The target is the bacterial thiamine biosynthesis protein ThiS.

Target sequence: MISVRINGEQKTIEQSNVAELIEALGYAPDKVAVECNMVILGRNLWSGTTLRDGDILEIIGFVGGG

Starting nanobody, numbered sequentially along the chain: EVQLVESGGGLVQAGGSLRLSCAASGFTHRVVLTTWYRQAPGKEREWVAAIDDDGDILYADSVKGRFTISRDNSKNTVYLQMNSLKPEDTAVYYCNVQELGPSGDQNDYWGQGTQVTVSS

A model of the two together, with the target as the first chain:
Amino acid sequence: MISVRINGEQKTIEQSNVAELIEALGYAPDKVAVECNMVILGRNLWSGTTLRDGDILEIIGFVGGG
Amino acid sequence: EVQLVESGGGLVQAGGSLRLSCAASGFTHRVVLTTWYRQAPGKEREWVAAIDDDGDILYADSVKGRFTISRDNSKNTVYLQMNSLKPEDTAVYYCNVQELGPSGDQNDYWGQGTQVTVSS
């Protein structure tokens, strides 16, 4: 278990990568973007991106539909 | 060898416009995201706009309605049209490209940056 900050709130999580976290939090993957540690992370990179203790994530809803 | 070259920066008065270009070459794998960042003196680098390989677009709240990101795949170039510029937009602007290989290997690349200075 690791501690991360998600949208300004500290949380303890079991997930090891960004894709698992997004799924566990119940987001539709095609409706959100992810900023990890000040870097926007492309959707296709989520499953290969390991979460680490102290990571800071912003989960951002798309506006305007793209 | 992968290269990203930003261009189009300069000095402009408040209310003016600039168009930045991020020209990419040497990529051999799938480009999945291109993001413009900026860094003002004494501040952390922050993202401003992104476009993914599906064409989905994201803007930071501070630039929404003023900046437009677009892509020309025939030229391997991503643009940032910056309108209604404010002194607060003064920064070095960087492009970042994320690449995904067929074996699942991930890389990202940064350009050298282009200076934008907005005078009042």

All structures and binding effects described here are inferred by computation, not observed in experiments.

## Mutant 1: position 32

Q: What does V32F, in the nanobody's CDR1, do to the starting design?

A: Predicted affinity decreases sharply. V32 rests against target N44 and L45 in a helix, and with phenylalanine there the complex cannot be modelled reliably. The ring is probably too large for a space that suits valine.

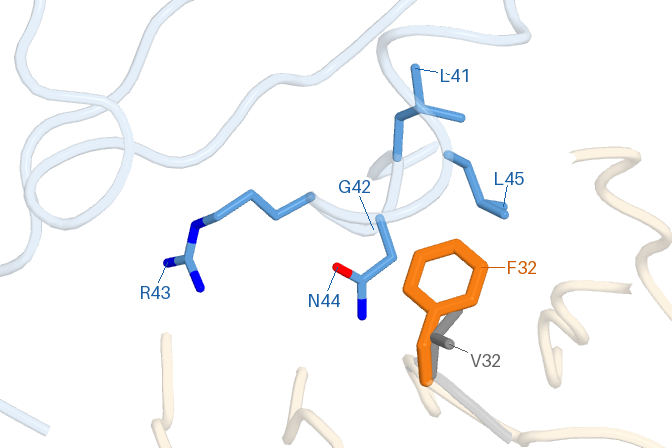
V32F overlaid on the earlier pose near target N44 and L45, with the old side chain gray, the new one orange and target residues blue. Only one of the repeated predictions is pictured each time, with dashes for its possible hydrogen bonds; only those that persist from model to model count as bonds in the text.

## Mutant 2: positions 33 and 106

Q: How does L33A/Q106N, which shortens side chains in CDR1 and CDR3, compare?

A: It comes out far behind in the prediction. L33 covers target I40 and G42, while Q106 touches target L45 and G48 and hydrogen-bonds to the L45 backbone. The mutant has no dependable pose. Either shorter side chain might fall short of its partners.

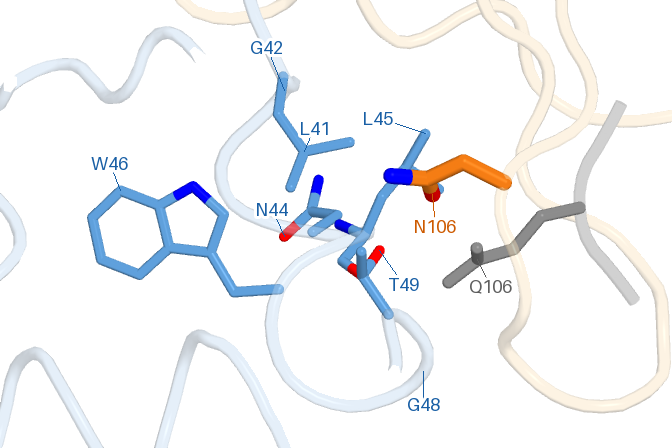
Q106N overlaid on the earlier pose, near target L45, G48 and T49.

## Mutant 3: positions 33 and 53

Q: What follows from L33I/D53E, in CDR1 and CDR2?

A: Predicted affinity increases, and this mutant becomes the incumbent, the best design so far. I33 keeps the contact with target G42 but gives up I40, and E53 hydrogen-bonds to target N44 as D53 did. Nearby, binder V32 gains target G42, while binder Q106 loses target G48. Glutamate's extra reach may ease the hydrogen bond, but the contacts do not clearly explain the gain or assign it to either substitution.

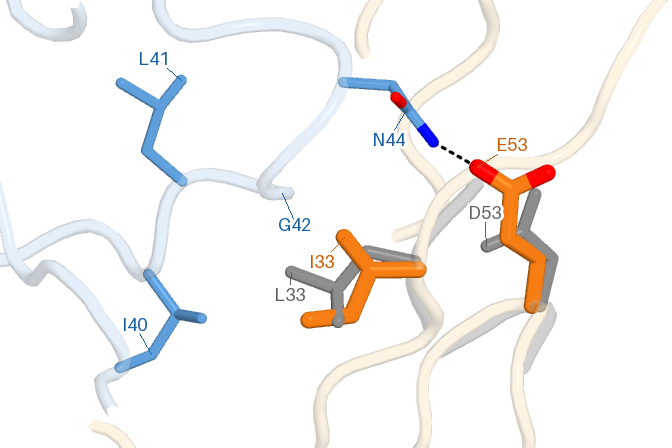
L33I/D53E with target I40, G42 and N44.

## Mutant 4: positions 50 and 98

Q: How does A50K/Q98H, in CDR2 and CDR3, fare?

A: It is predicted to bind much more weakly than the incumbent. A50 only grazes target I40, whereas Q98 hydrogen-bonds to the backbone of target I40 and G42 and leans on L45. No convincing complex emerges. Lysine may crowd a charge against I40, or histidine may fail to reproduce the amide's hydrogen bonds.

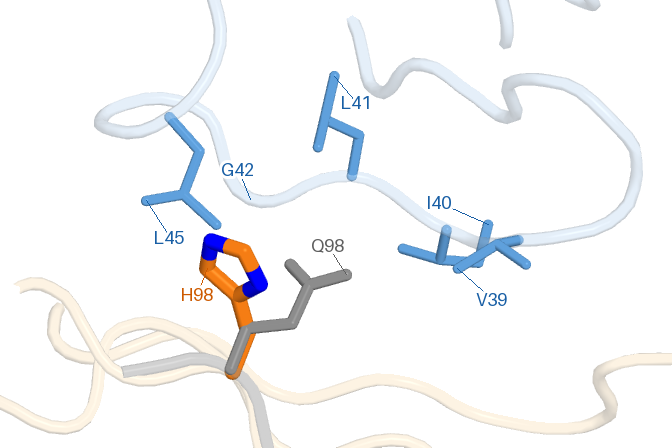
Q98H overlaid on the earlier pose, near target I40, G42 and L45.

## Mutant 5: positions 35 and 100

Q: What is the effect of T35A/L100I, in CDR1 and CDR3?

A: The mutant is far inferior by the score. T35 sits against target I40 and L100 against target L45, and after the substitutions the binder's placement is uncertain. Alanine offers less surface, and isoleucine branches closer to the backbone than leucine, so either could spoil a close hydrophobic fit.

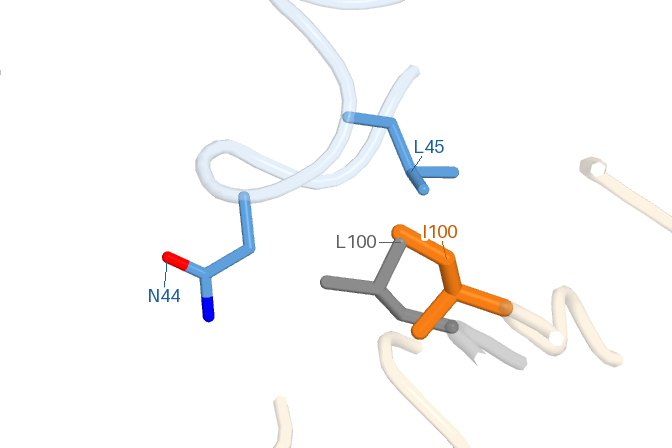
L100I with target N44 and L45.

## Mutant 6: positions 57 and 98

Q: Where does I57V/Q98K, in CDR2 and CDR3, land?

A: Far behind in the prediction, with no trustworthy pose. I57 merely brushes target F62, so suspicion falls on the loss of Q98's hydrogen bonds to the target I40 and G42 backbone. Lysine can donate hydrogen bonds but, unlike glutamine, cannot accept them. Both Q98 replacements fare badly, though neither is tested alone.

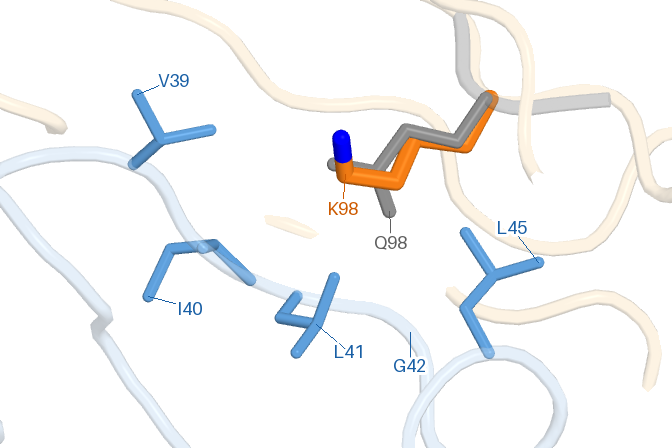
Q98K overlaid on the earlier pose, near target I40, G42 and L45.

## Mutant 7: positions 35 and 108

Q: What happens with T35S/D108I, in CDR1 and CDR3?

A: Predicted affinity decreases greatly, and the binding arrangement is unresolved. Serine lacks the methyl group that T35 can present to target I40, and D108, which only skims target V39, becomes hydrophobic. Together with T35A, this suggests that threonine's bulk matters, although the second substitution clouds both cases.

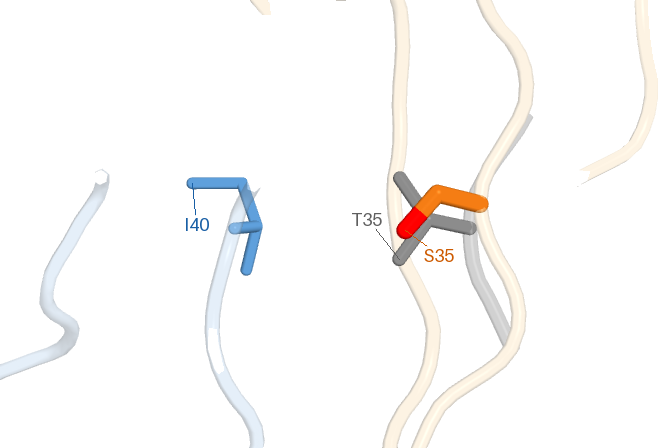
T35S with target I40.

## Mutant 8: positions 53 and 106

Q: How does E53D/Q106N, which shortens two polar side chains, perform?

A: It is predicted to bind more weakly. The hydrogen bond from binder position 53 to target N44 fades to a marginal contact. N106 still touches target L45 but trades the backbone hydrogen bond there for one to target T49. Either change could be costly. Because a pose survives with Q106N here, L33A looks the likelier problem in mutant 2.

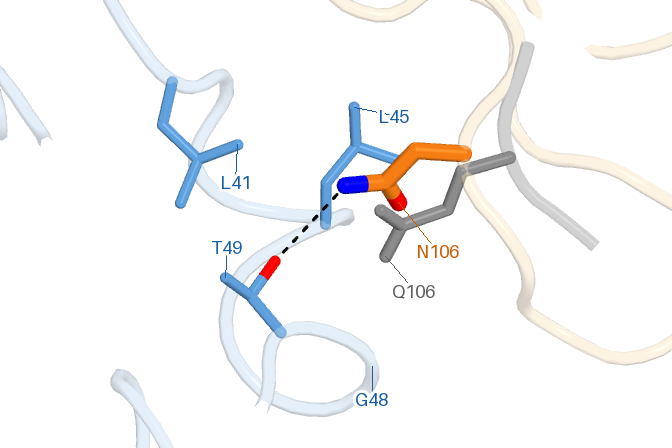
Q106N with target L45, G48 and T49.

## Mutant 9: position 59

Q: Does Y59F, which removes a hydroxyl group in CDR2, matter?

A: Predicted affinity is essentially unchanged, and Y59 stays. Neither ring makes a lasting contact with the target, which probably explains the indifference. Binder Q106 regains its contact with target G48, to no evident benefit.

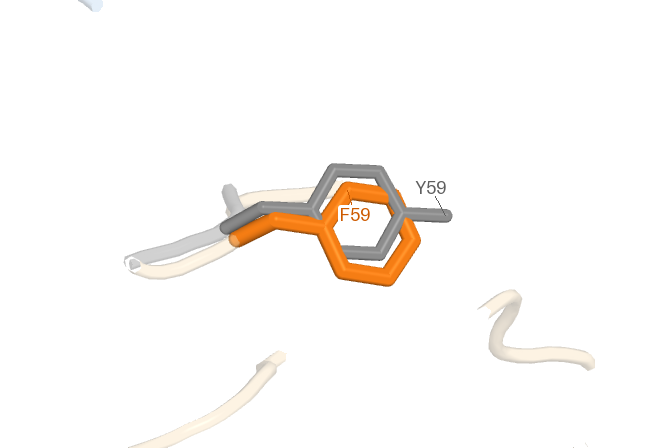
Y59F, with no target residue close enough to be drawn.

## Mutant 10: positions 33 and 35

Q: What comes of I33L/T35W, both in CDR1?

A: The prediction puts it far behind. In the incumbent, I33 meets target G42 and T35 meets target I40, but the mutant cannot be placed with confidence. Leucine at 33 is accommodated in the starting design, so tryptophan is the likelier cause, perhaps by overfilling the space beside I40.

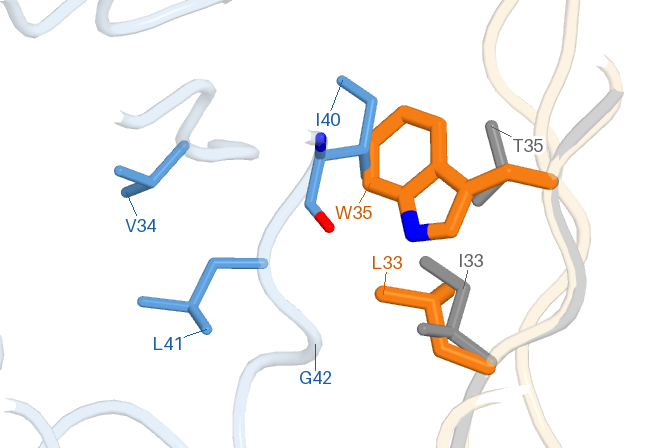
I33L/T35W overlaid on the earlier pose, near target I40, L41 and G42.

## Mutant 11: positions 32 and 106

Q: How does V32S/Q106N, in CDR1 and CDR3, measure up?

A: It is much inferior by the score and yields no reliable complex. V32 lies against target G42 and L45, and Q106 hydrogen-bonds to the L45 backbone. Since mutant 8 keeps a pose with Q106N, the small, polar serine is the main suspect. Taken with V32F, this suggests that position 32 needs a hydrophobic side chain of modest size.

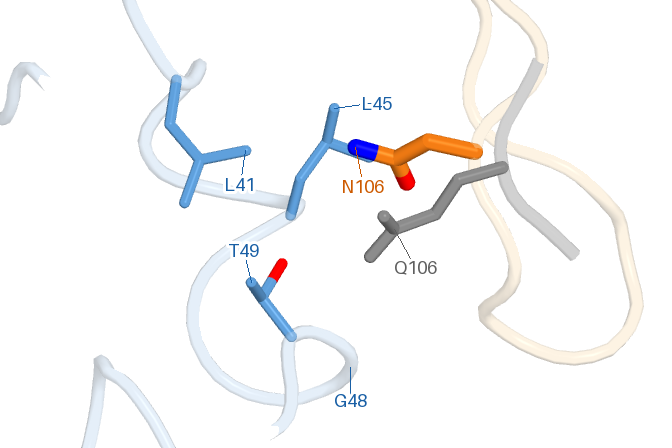
Q106N overlaid on the earlier pose, near target L45, G48 and T49.

## Mutant 12: position 56

Q: What does D56M, which removes a charge from CDR2, do?

A: The mutant is predicted to bind more tightly and becomes the incumbent. D56 forms a salt bridge with target R43, whereas M56 lies against target F62. Binder Q106 also gains a hydrogen bond to the target G48 backbone. With binder D52 and D54 already pairing with R43, a third acid may be worth less than a flexible, nonpolar side chain beside an aromatic ring.

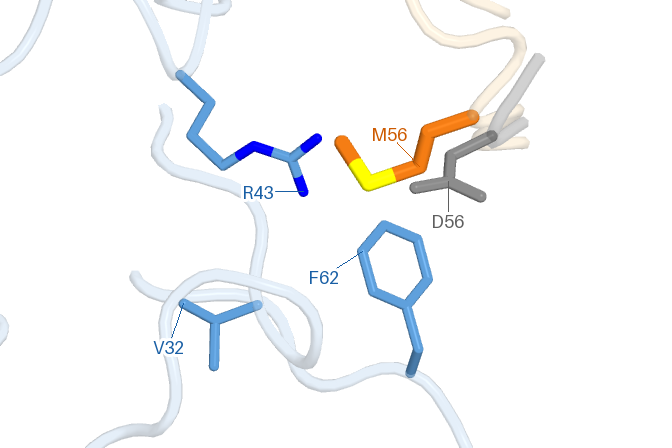
D56M with target V32, R43 and F62.

## Mutant 13: positions 53 and 100

Q: What is the result of E53P/L100N, in CDR2 and CDR3?

A: Predicted affinity decreases steeply, leaving no credible pose. Proline cannot supply E53's hydrogen bond to target N44 and may distort the loop. Asparagine puts a polar group where L100 meets the hydrophobic target L45. The two effects cannot be separated.

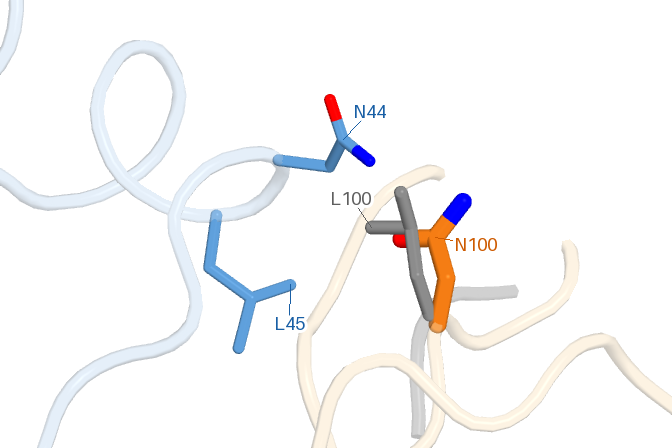
L100N overlaid on the earlier pose, near target N44 and L45.

## Mutant 14: positions 33 and 54

Q: How does I33N/D54T, in CDR1 and CDR2, turn out?

A: It comes out far behind in the prediction. N33 still reaches target G42, but binder V32 loses its contact there. T54 gives up the salt bridge to target R43 and hardly reaches that residue. A more polar patch over G42, or losing the salt bridge with nothing in its place, could account for the drop.

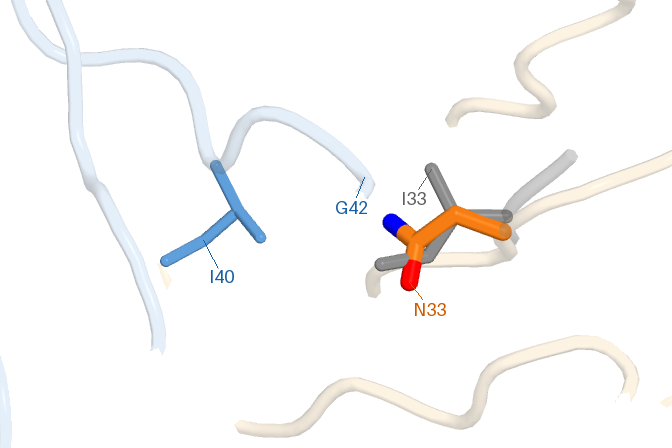
I33N with target I40 and G42.

## Mutant 15: position 106

Q: What does Q106H do on its own in CDR3?

A: The score is about level, so Q106 is retained. In the incumbent, Q106 touches target L45 and hydrogen-bonds to target T49 and the backbone of L45 and G48. H106 keeps only the packing against L45. Those hydrogen bonds therefore seem to add little, or histidine compensates in a way the contacts do not show.

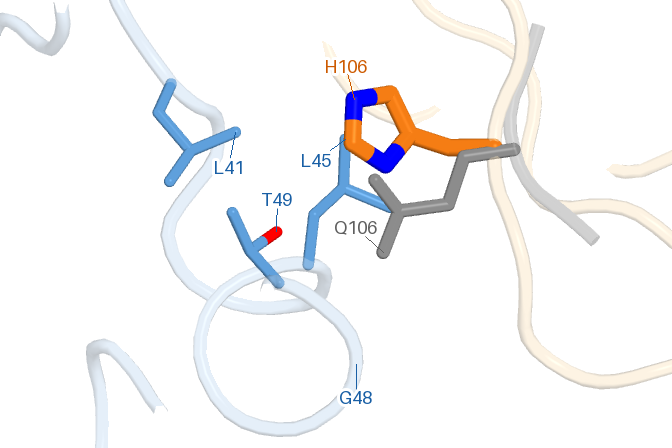
Q106H with target L45, G48 and T49.

## Mutant 16: positions 54 and 108

Q: What follows when D54Y/D108S replaces acids in CDR2 and CDR3?

A: Predicted affinity increases, making this the new incumbent. In place of D54's salt bridge, Y54 lies against target R43 and hydrogen-bonds to target N44. S108 loses D108's faint contact with target V39, and binder Q106 loses its hydrogen bond to the target G48 backbone. Aromatic rings pair well with arginine, and tyrosine offers contacts that T54 does not, so it is the plausible contributor, though it is not tested alone.

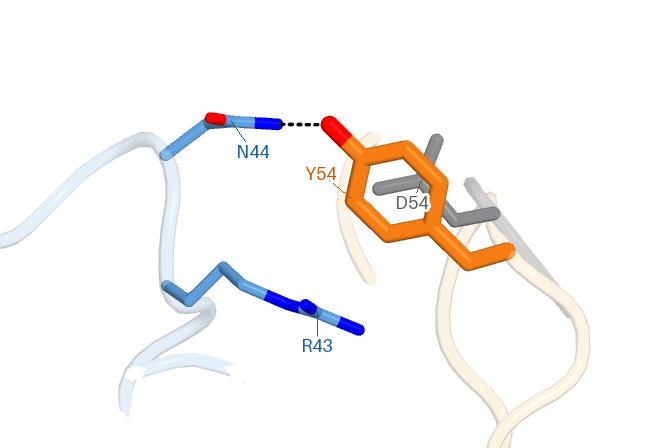
D54Y with target R43 and N44.

## Mutant 17: positions 54 and 106

Q: How does Y54E/Q106L, in CDR2 and CDR3, compare?

A: Binding is predicted to be far weaker, and the pose becomes uncertain. Glutamate removes the ring that engages target R43 and N44, while leucine cannot make Q106's hydrogen bond to the target L45 backbone. Yet earlier designs tolerate an acid at 54, and H106 manages without that bond, so the lost contacts do not readily explain so large a drop.

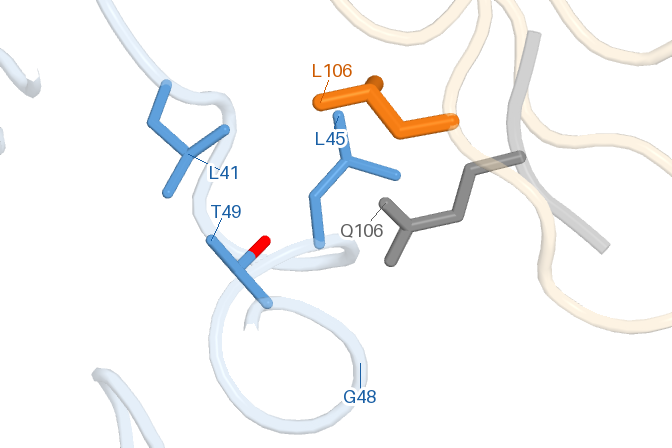
Q106L with target L45, G48 and T49.

## Mutant 18: positions 30 and 58

Q: What is the effect of R30S/L58I, in CDR1 and CDR2?

A: The prediction is roughly a tie, and the incumbent stands. S30 drops R30's slight contact with target N44. I58 keeps target A33 and F62 but exchanges I60 for I40. Elsewhere, binder V32 gains target N44 and binder Q106 loses target G48. This hydrophobic patch appears to accept either isomer at 58.

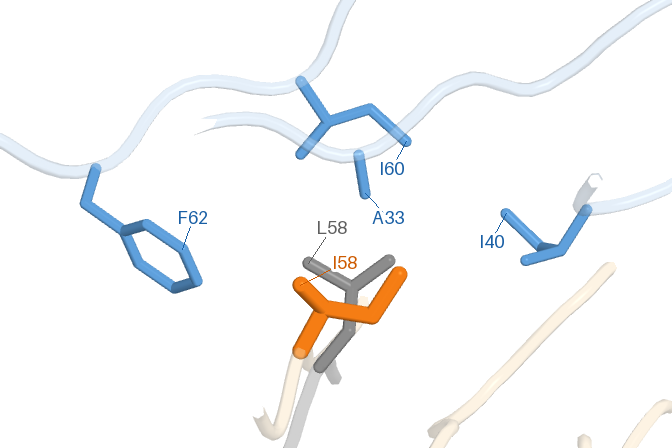
L58I with target A33, I40, I60 and F62.

## The final design

The best design is mutant 16, which carries L33I/D53E/D54Y/D56M/D108S. It comes out far ahead of the starting nanobody in the prediction, and its modelled interface is moderately confident.

Final sequence: EVQLVESGGGLVQAGGSLRLSCAASGFTHRVVITTWYRQAPGKEREWVAAIDEYGMILYADSVKGRFTISRDNSKNTVYLQMNSLKPEDTAVYYCNVQELGPSGDQNSYWGQGTQVTVSS

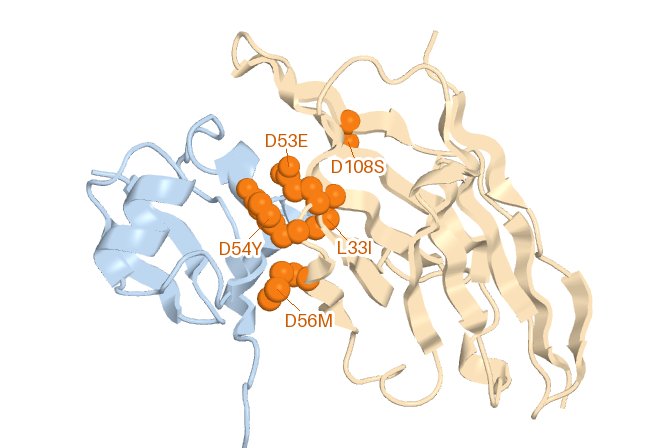
The final complex, with the target pale blue, the binder pale orange and side chains that differ from the start as orange spheres.

## What ThiS wants from a binder

The predictions favor a close fit along target V39 to L45. Binder Y37 and Q98 hydrogen-bond to the target backbone there, while V32, I33, T35 and L100 provide compact, largely nonpolar surfaces against I40, G42 and L45. Binder W47 covers target I40 and I60 and hydrogen-bonds to E35. Like Y37, it is never varied, so its importance is inferred from contacts alone.

Around target R43, the predictions favor mixed chemistry over a cluster of acids. In the binder, that means one salt bridge from D52, tyrosine at 54 against R43, and hydrogen bonds from E53 and Y54 to N44. Methionine at 56 and leucine or isoleucine at 58 suit the patch around target F62. Binder position 106 accepts glutamine or histidine beside target L45, and positions 30 and 59 seem to matter little.

The predictions argue against large rings at binder positions 32 and 35, smaller or more polar side chains at 32, 33, 35 and 100, and replacing Q98. Only V32F is tested alone among these, so the other cautions are less certain.